Point mutations in a nanobody against a Bacteroidota cytoplasmic protein

The target is a cytoplasmic protein from Bacteroidota, or possibly one domain of it: MNHEILREIITTPMPYGKYKGTMIADLPLYYLEWFASQGFPKGKLGMLLATTFEIKTNGLQEIIDTLKKL

The starting nanobody, numbered sequentially along its chain, is: QVQLVESGGGLVQAGGSLRLSCAASGRTFSIILMGWYRQAPGKQRELVAAIEGDGTPLYGDFVKGRFTISRGNAKNTVYLQMNSLSVEDTAVYYCAALVLYDGDPSDPYVRIYFYWGQGTQVTVSS

In silico complex, binder last:
Amino acid sequence: MNHEILREIITTPMPYGKYKGTMIADLPLYYLEWFASQGFPKGKLGMLLATTFEIKTNGLQEIIDTLKKL
Amino acid sequence: QVQLVESGGGLVQAGGSLRLSCAASGRTFSIILMGWYRQAPGKQRELVAAIEGDGTPLYGDFVKGRFTISRGNAKNTVYLQMNSLSVEDTAVYYCAALVLYDGDPSDPYVRIYFYWGQGTQVTVSS
Repeated sequence: MNHEILREIITTPMPYGKYKGTMIADLPLYYLEWFASQGFPKGKLGMLLATTFEIKTNGLQEIIDTLKKL
Repeated sequence: QVQLVESGGGLVQAGGSLRLSCAASGRTFSIILMGWYRQAPGKQRELVAAIEGDGTPLYGDFVKGRFTISRGNAKNTVYLQMNSLSVEDTAVYYCAALVLYDGDPSDPYVRIYFYWGQGTQVTVSS
């Protein structure tokens, strides 16, 4: 269910690439921007990347920080 | 494509209460997160409260039990109950929503968008 997507960005490591092993919520904005320019892939990984990108581009980092305190 | 309609702001005396509401409407979408941010003049925008799709609430640090976010009977409506208001709570309160659109089989990409409401003024007089 899409209801858990925000928990998943803070608990799911990037499965490949320069930031393999880094939690998706911790990926730097420039890296997420690269994915946005190519198109986020279908499936769970794409949803997590796109969600994180949208949060960071709208200045909503406080949501991520708050979720990590729970 | 998603419209956020806010209501419930206004003028209230310190110690008083207000209830804000926001309804999201539009074509088929799923709510990832819906809630409220605020911005006072000369200050940074800050999280007030948000509620996840599963009903889990999140609160900004300053809230500390004074405000309660909830979902209405309509799935895409949220309420913010604000109690024990002080002049420091004076701000424009913005409804906000992070949504996922259902996939189009011909579209290879995920569609996630963020929307802001127009804001509603809350003014707390002493």

All structures and effects on binding described here come from computation, and none has been measured experimentally.

Trial 1 introduces Leu98Gln in the nanobody's CDR3, where the leucine rests against target Glu54. Predicted affinity is much lower than for the starting design, which remains the current lead. The variant cannot be placed reliably on the target, so its contacts are unknown. A polar amide may be costly to bury where leucine offers a nonpolar surface.

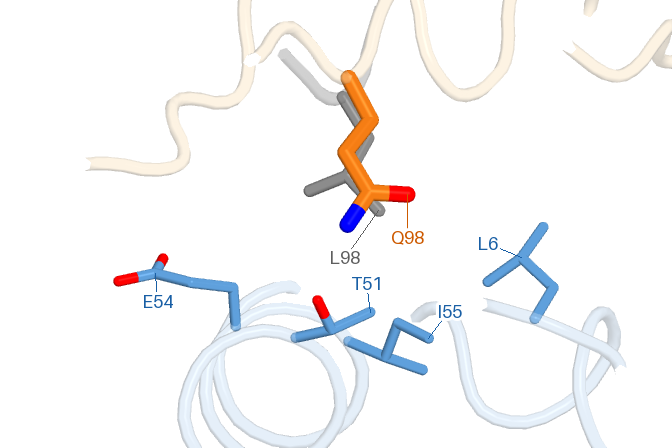
Leu98Gln, with the old side chain in gray, the new one in orange, and target Leu6, Thr51, Glu54 and Ile55 in blue. Dashes in these pictures mark polar contacts in a single prediction; the discussion ignores those that don't recur across predictions.

In trial 2, Tyr59Phe removes the hydroxyl from a CDR2 residue that only grazes target Thr66. The mutation is predicted to be neutral and is not kept. Phenylalanine makes the same marginal contact, suggesting that the hydroxyl contributes little to the interface.

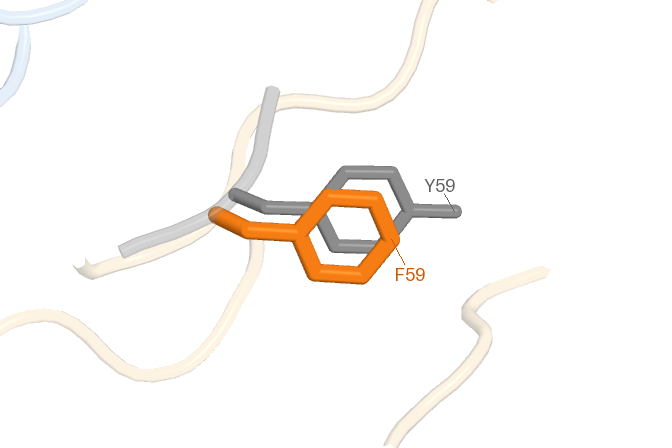
Tyr59Phe, with no target residue close enough to be drawn.

Trial 3 tests Gly53Ala in CDR2, where the glycine lies just within reach of target His3. This is expected to enhance affinity, and the variant becomes the current lead. Alanine sits firmly against His3, probably because its methyl group fills a small gap. It may also make the loop less flexible than glycine does.

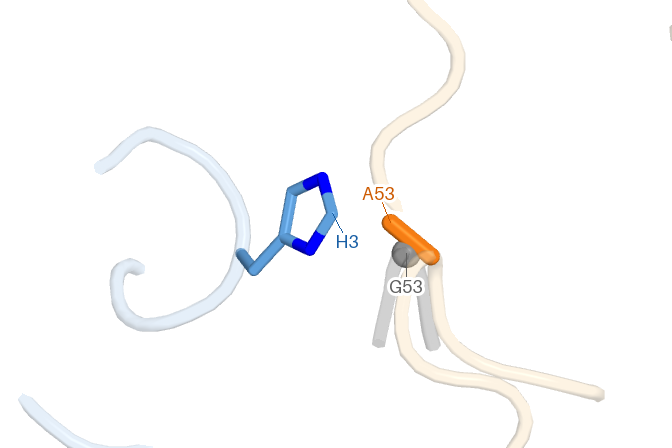
Gly53Ala beside target His3.

Trial 4 makes Val110Ile in CDR3. In the current lead, the valine contacts target Lys42, Gly46 and Met47, and its backbone hydrogen-bonds to that of Phe40. Predicted affinity is lower, so valine stays. Isoleucine retains only a glancing contact with Phe40, and nanobody Asp107 loses its hydrogen bond to Lys42. The added carbon seems to hold the loop away from a closely fitting surface.

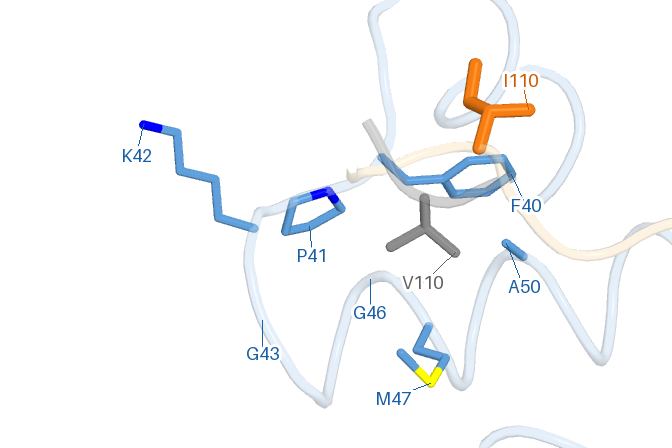
Val110Ile with target Phe40, Lys42, Gly46 and Met47.

Trial 5, Asp107Ser, alters the CDR3 residue that forms a backbone hydrogen bond with target Lys42. The change is predicted to be deleterious and is dropped. Serine has no persistent contact with the target. Nanobody Pro108 and Val110 also lose their backbone bonds to Lys42 and Phe40, respectively, and Tyr109 leaves target Gly39. The aspartate may therefore help shape this whole stretch of loop.

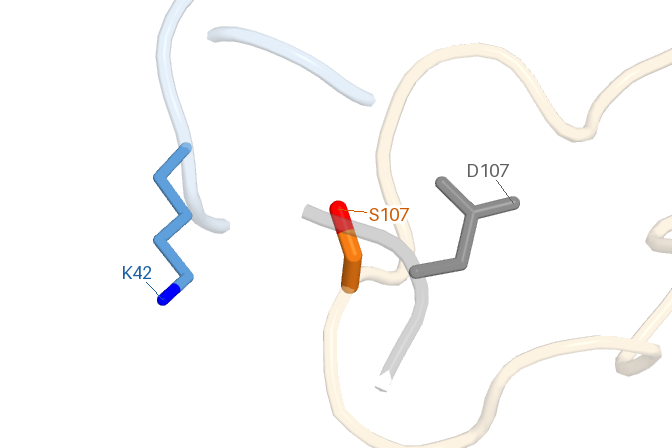
Asp107Ser next to target Lys42.

In trial 6, Pro105Leu replaces a CDR3 proline that brushes target Lys42. The mutation is expected to reduce affinity and is not retained. Leucine reaches target Met47, but nanobody Asp107 and Pro108 lose their hydrogen bonds to Lys42, and Leu98 parts from target Glu54. The new hydrophobic contact apparently fails to compensate for a loop conformation that proline helps maintain.

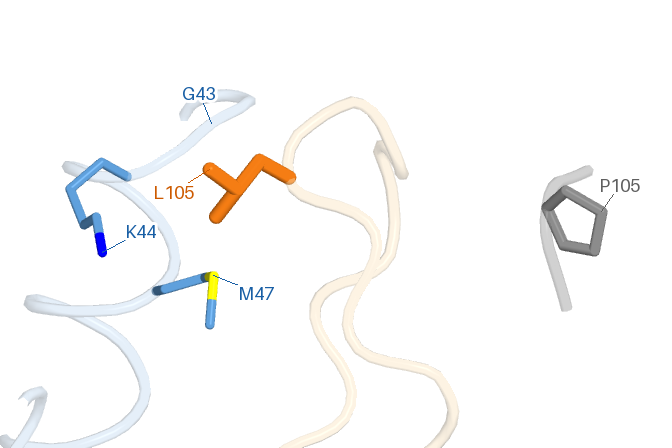
Pro105Leu near target Gly43, Lys44 and Met47, with the earlier nanobody superposed on the new pose.

Trial 7 examines Phe114Lys in CDR3. The phenylalanine lies against target Glu54, Asn58 and Leu60 and makes a backbone hydrogen bond to Glu54. Predicted affinity is far lower, and the current lead is unchanged. No dependable model of the complex emerges. Although lysine could in principle pair with Glu54, a flexible, charged chain is probably a poor substitute for a flat ring beside Leu60.

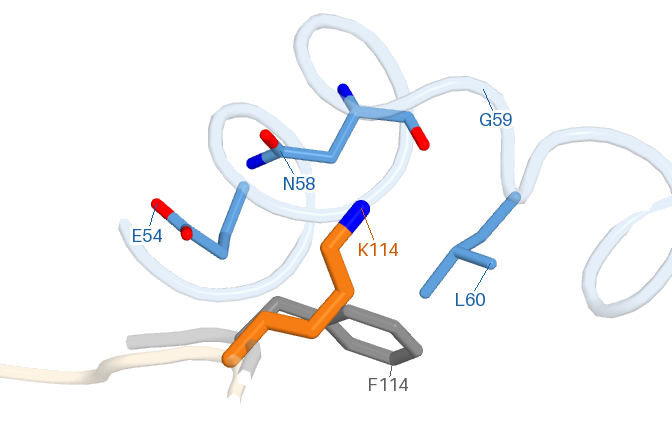
Phe114Lys with target Glu54, Asn58, Gly59 and Leu60.

Trial 8 makes Phe114His, replacing the same ring against target Glu54, Asn58 and Leu60. This is predicted to be beneficial and joins Gly53Ala in the current lead. Histidine preserves those contacts and the backbone hydrogen bond, while nanobody Leu47 and Leu98 gain contacts with target Ile63 and Ile55, respectively. A smaller, more polar ring may suit this partly polar site while keeping the flat shape that lysine lacks.

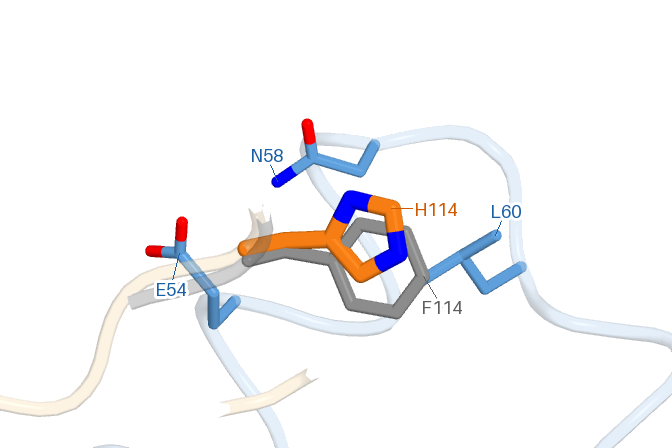
Phe114His with target Glu54, Asn58 and Leu60.

In trial 9, Ile112Val shortens a CDR3 side chain that touches target Ala50 and Thr51 in the current lead. Predicted affinity is higher, and the mutation is carried forward. Valine keeps these contacts and adds Glu54, possibly because a smaller branched residue lets the loop settle closer to the target helix.

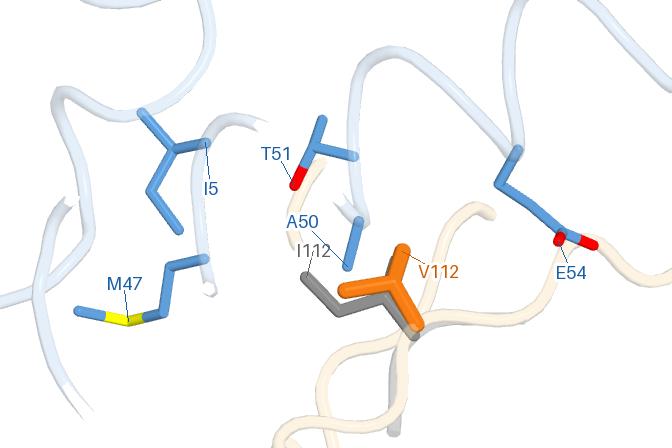
Ile112Val among target Ile5, Met47, Ala50, Thr51 and Glu54.

Trial 10 introduces Tyr109Thr in CDR3, where the tyrosine covers target Gly39 and Phe40. The change is expected to reduce affinity greatly and is discarded. Threonine makes no lasting target contact. Nanobody Pro108 now leans on target Lys42, but Asp107 loses its hydrogen bond to that residue, and Val110 loses both its Lys42 contact and its bond to Phe40. The aromatic ring likely anchors this segment across a distance that threonine cannot span.

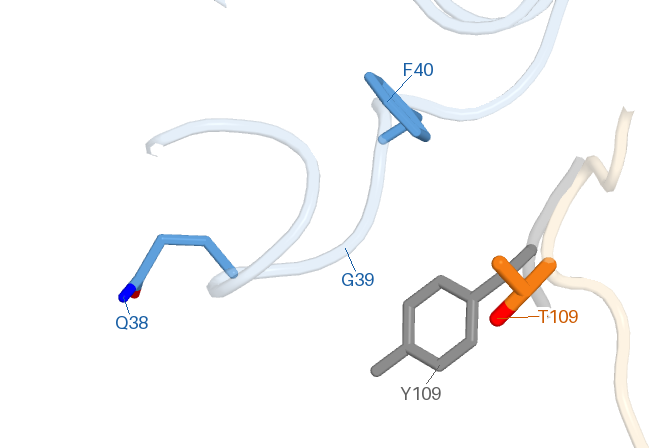
Tyr109Thr beside target Gln38, Gly39 and Phe40.

Trial 11 tests Leu100Tyr at a CDR3 position in contact with target Asn2 and Met47. It is predicted to be strongly deleterious, and leucine is retained. Tyrosine still meets Met47 but no longer Asn2. Its long, rigid ring may fit less well, although this modest change in contacts does not explain the size of the effect.

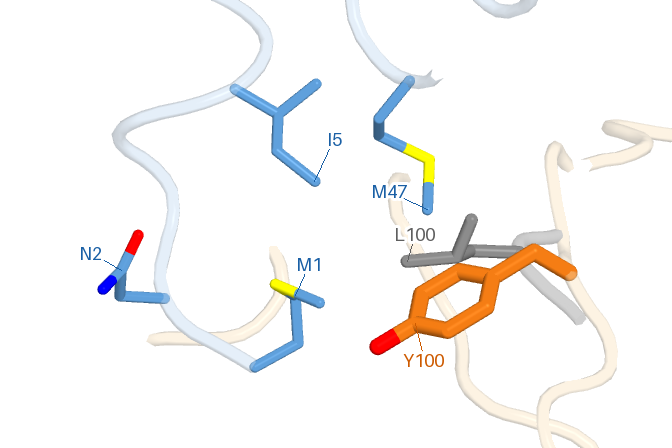
Leu100Tyr with target Met1, Asn2, Ile5 and Met47.

In trial 12, Tyr109Phe removes the hydroxyl from the ring lying over target Gly39 and Phe40. Predicted affinity is essentially unchanged, and the current lead keeps tyrosine. Phenylalanine reproduces the contacts. Taken with the threonine variant, this points to the ring as the useful part of the residue.

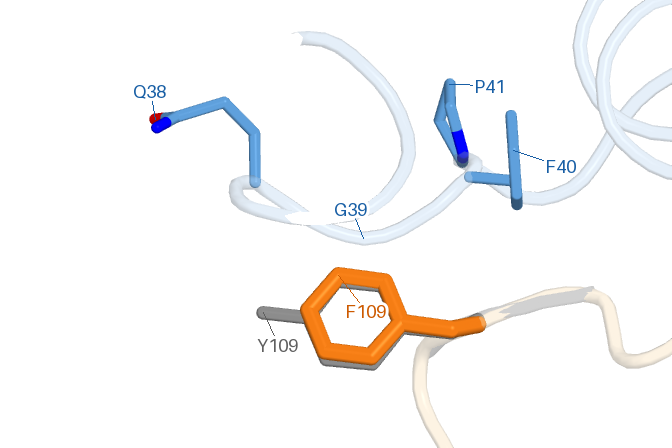
Tyr109Phe beside target Gln38, Gly39, Phe40 and Pro41.

Trial 13, Asp102Glu, lengthens a CDR3 residue in faint contact with target Asn2, Lys42 and Met47. It is expected to reduce affinity and is set aside. Glutamate rests against Met47, but nanobody Asp107 loses its bond to Lys42 and Tyr109 its contact with target Phe40. Nanobody Asp54 also ends up near the like charge of target Glu4. The extra length may shift the binding arrangement enough to disturb these other sites.

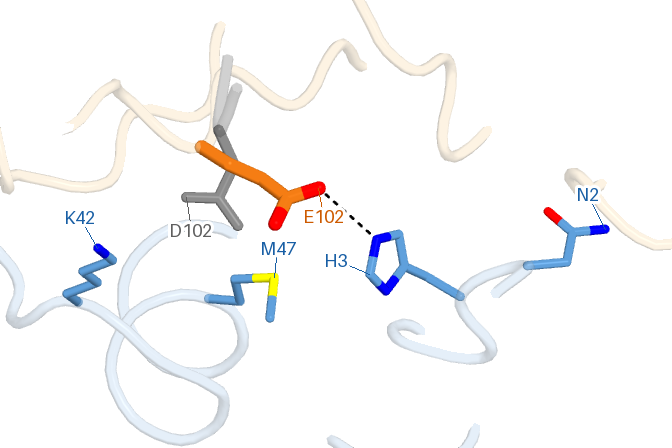
Asp102Glu with target Asn2, His3, Lys42 and Met47.

Trial 14 makes Leu33Asp in CDR1, where the leucine contacts target Leu6 and Ile63. Predicted affinity is much lower, so the mutation is not adopted. The variant has no well-defined placement on the target. The likely cause is the cost of stripping water from a carboxylate beside hydrophobic residues that cannot offset its charge.

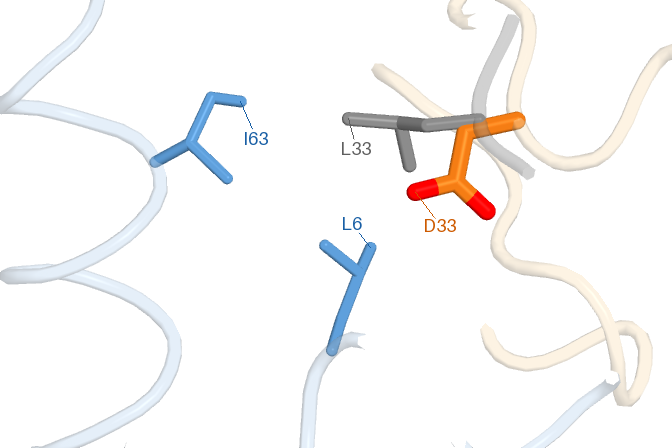
Leu33Asp near target Leu6 and Ile63, with the variant superposed on the earlier design's pose.

In trial 15, Pro108Tyr replaces a CDR3 proline that now only skims target Phe40, Pro41 and Lys42. The mutation is predicted to be strongly deleterious, and proline stays. Tyrosine makes fuller contact with Lys42, so the contacts offer no clear explanation. The loop may depend on the backbone restraint that proline supplies.

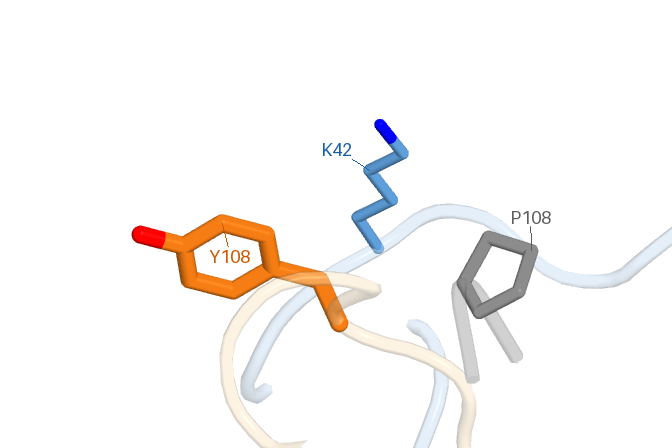
Pro108Tyr beside target Lys42, with the earlier nanobody superposed on the new pose.

Trial 16 examines Tyr113Ile at a CDR3 position in marginal contact with target Glu54. It is predicted to be neutral and is not carried forward. Isoleucine is similarly peripheral, while nanobody Val110 trades packing against target Lys42 for Phe40. The side chain at position 113 appears to contribute little.

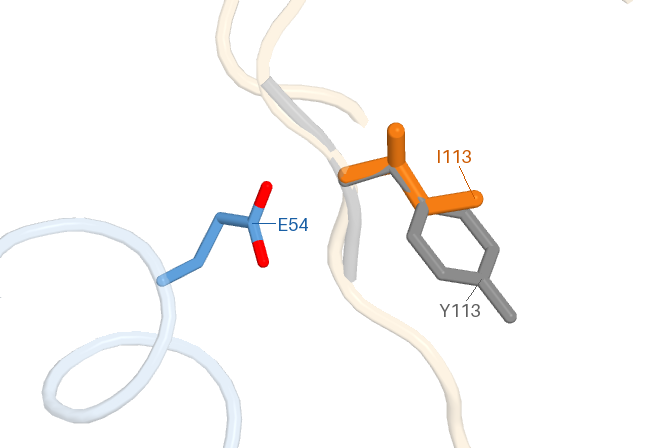
Tyr113Ile near target Glu54.

Trial 17 introduces Val112His, where the valine sits against target Ala50, Thr51 and Glu54. This is expected to reduce affinity sharply, and the current lead stands. The complex can no longer be modelled with confidence. Given that valine is also preferred to isoleucine, the site probably has too little room for a polar ring.

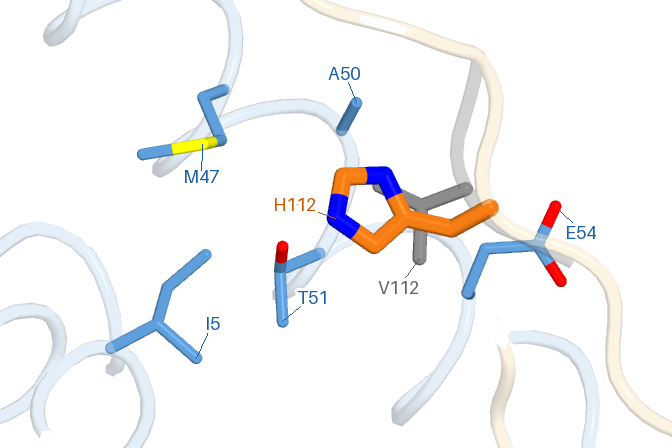
Val112His among target Ile5, Met47, Ala50, Thr51 and Glu54.

In trial 18, Val110Met replaces the valine that contacts target Lys42, Gly46 and Met47 and bonds to the Phe40 backbone. Predicted affinity is far lower, and the variant is dropped. Methionine keeps only the Met47 contact, and the bond from nanobody Asp107 to Lys42 disappears. As with isoleucine, a larger side chain seems to pull the loop out of alignment with the target.

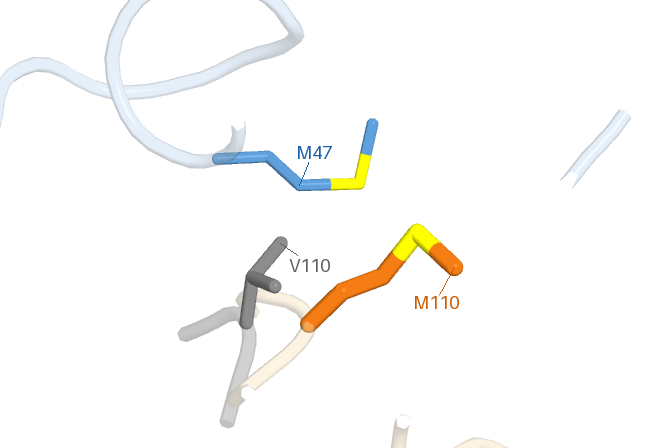
Val110Met beside target Met47, with the earlier nanobody superposed on the new pose.

Trial 19 tests Val110Trp, again replacing the residue that bonds to target Phe40 and touches Lys42, Gly46 and Met47. It is predicted to be deleterious and is not kept. Tryptophan spreads over target Phe40, Gly46, Met47 and Ala50, while nanobody Pro105 gains contacts with Gly43 and Met47 and a backbone bond to Gly43. However, the hydrogen bonds from position 110 to Phe40 and from Asp107 to Lys42 are lost, and nanobody Tyr109 leaves Gly39 and Phe40. The new contacts may partly offset this disruption, which would explain a smaller penalty than for methionine.

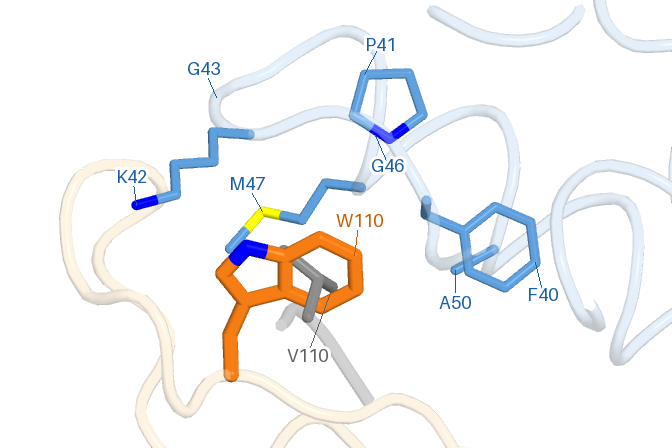
Val110Trp with target Phe40, Lys42, Gly43, Gly46, Met47 and Ala50.

The best design overall is Gly53Ala/Ile112Val/Phe114His, with a confidently modelled interface and much higher predicted affinity than the starting nanobody. Its sequence is: QVQLVESGGGLVQAGGSLRLSCAASGRTFSIILMGWYRQAPGKQRELVAAIEADGTPLYGDFVKGRFTISRGNAKNTVYLQMNSLSVEDTAVYYCAALVLYDGDPSDPYVRVYHYWGQGTQVTVSS

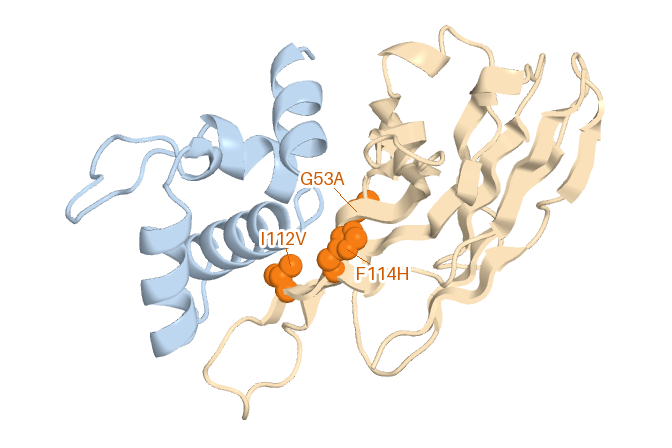
The final complex, with the target in pale blue, the nanobody in pale orange and the side chains of Gly53Ala/Ile112Val/Phe114His as orange spheres.

Against this target, the predictions favor closely fitting nonpolar side chains on the helices. These include nanobody Leu33 against target Leu6 and Ile63, Leu98 against Glu54 and Ile55, Leu100 against Met47, and a compact valine at 112 against Ala50, Thr51 and Glu54. They also favor a ring at 114, with histidine ahead of phenylalanine, and alanine over glycine at 53. In the model, framework Tyr37 and Trp116 cover target Leu60, while nanobody Glu52 and Asp61 form salt bridges with target Arg7 and Lys69, although no trial tests these residues.

Along the target loop from Gly39 to Lys42, the predictions favor preserving the shape and backbone hydrogen bonds of CDR3, with aspartates at 102 and 107, prolines at 105 and 108, an aromatic ring at 109 and valine at 110. Positions 59 and 113 tolerate the mutations tried without benefit. The predictions argue against aspartate at 33, glutamine at 98, lysine at 114 and added bulk at 100, 110 or 112, and more generally against new side-chain contacts gained at the expense of the loop's hydrogen bonds to target Phe40 and Lys42.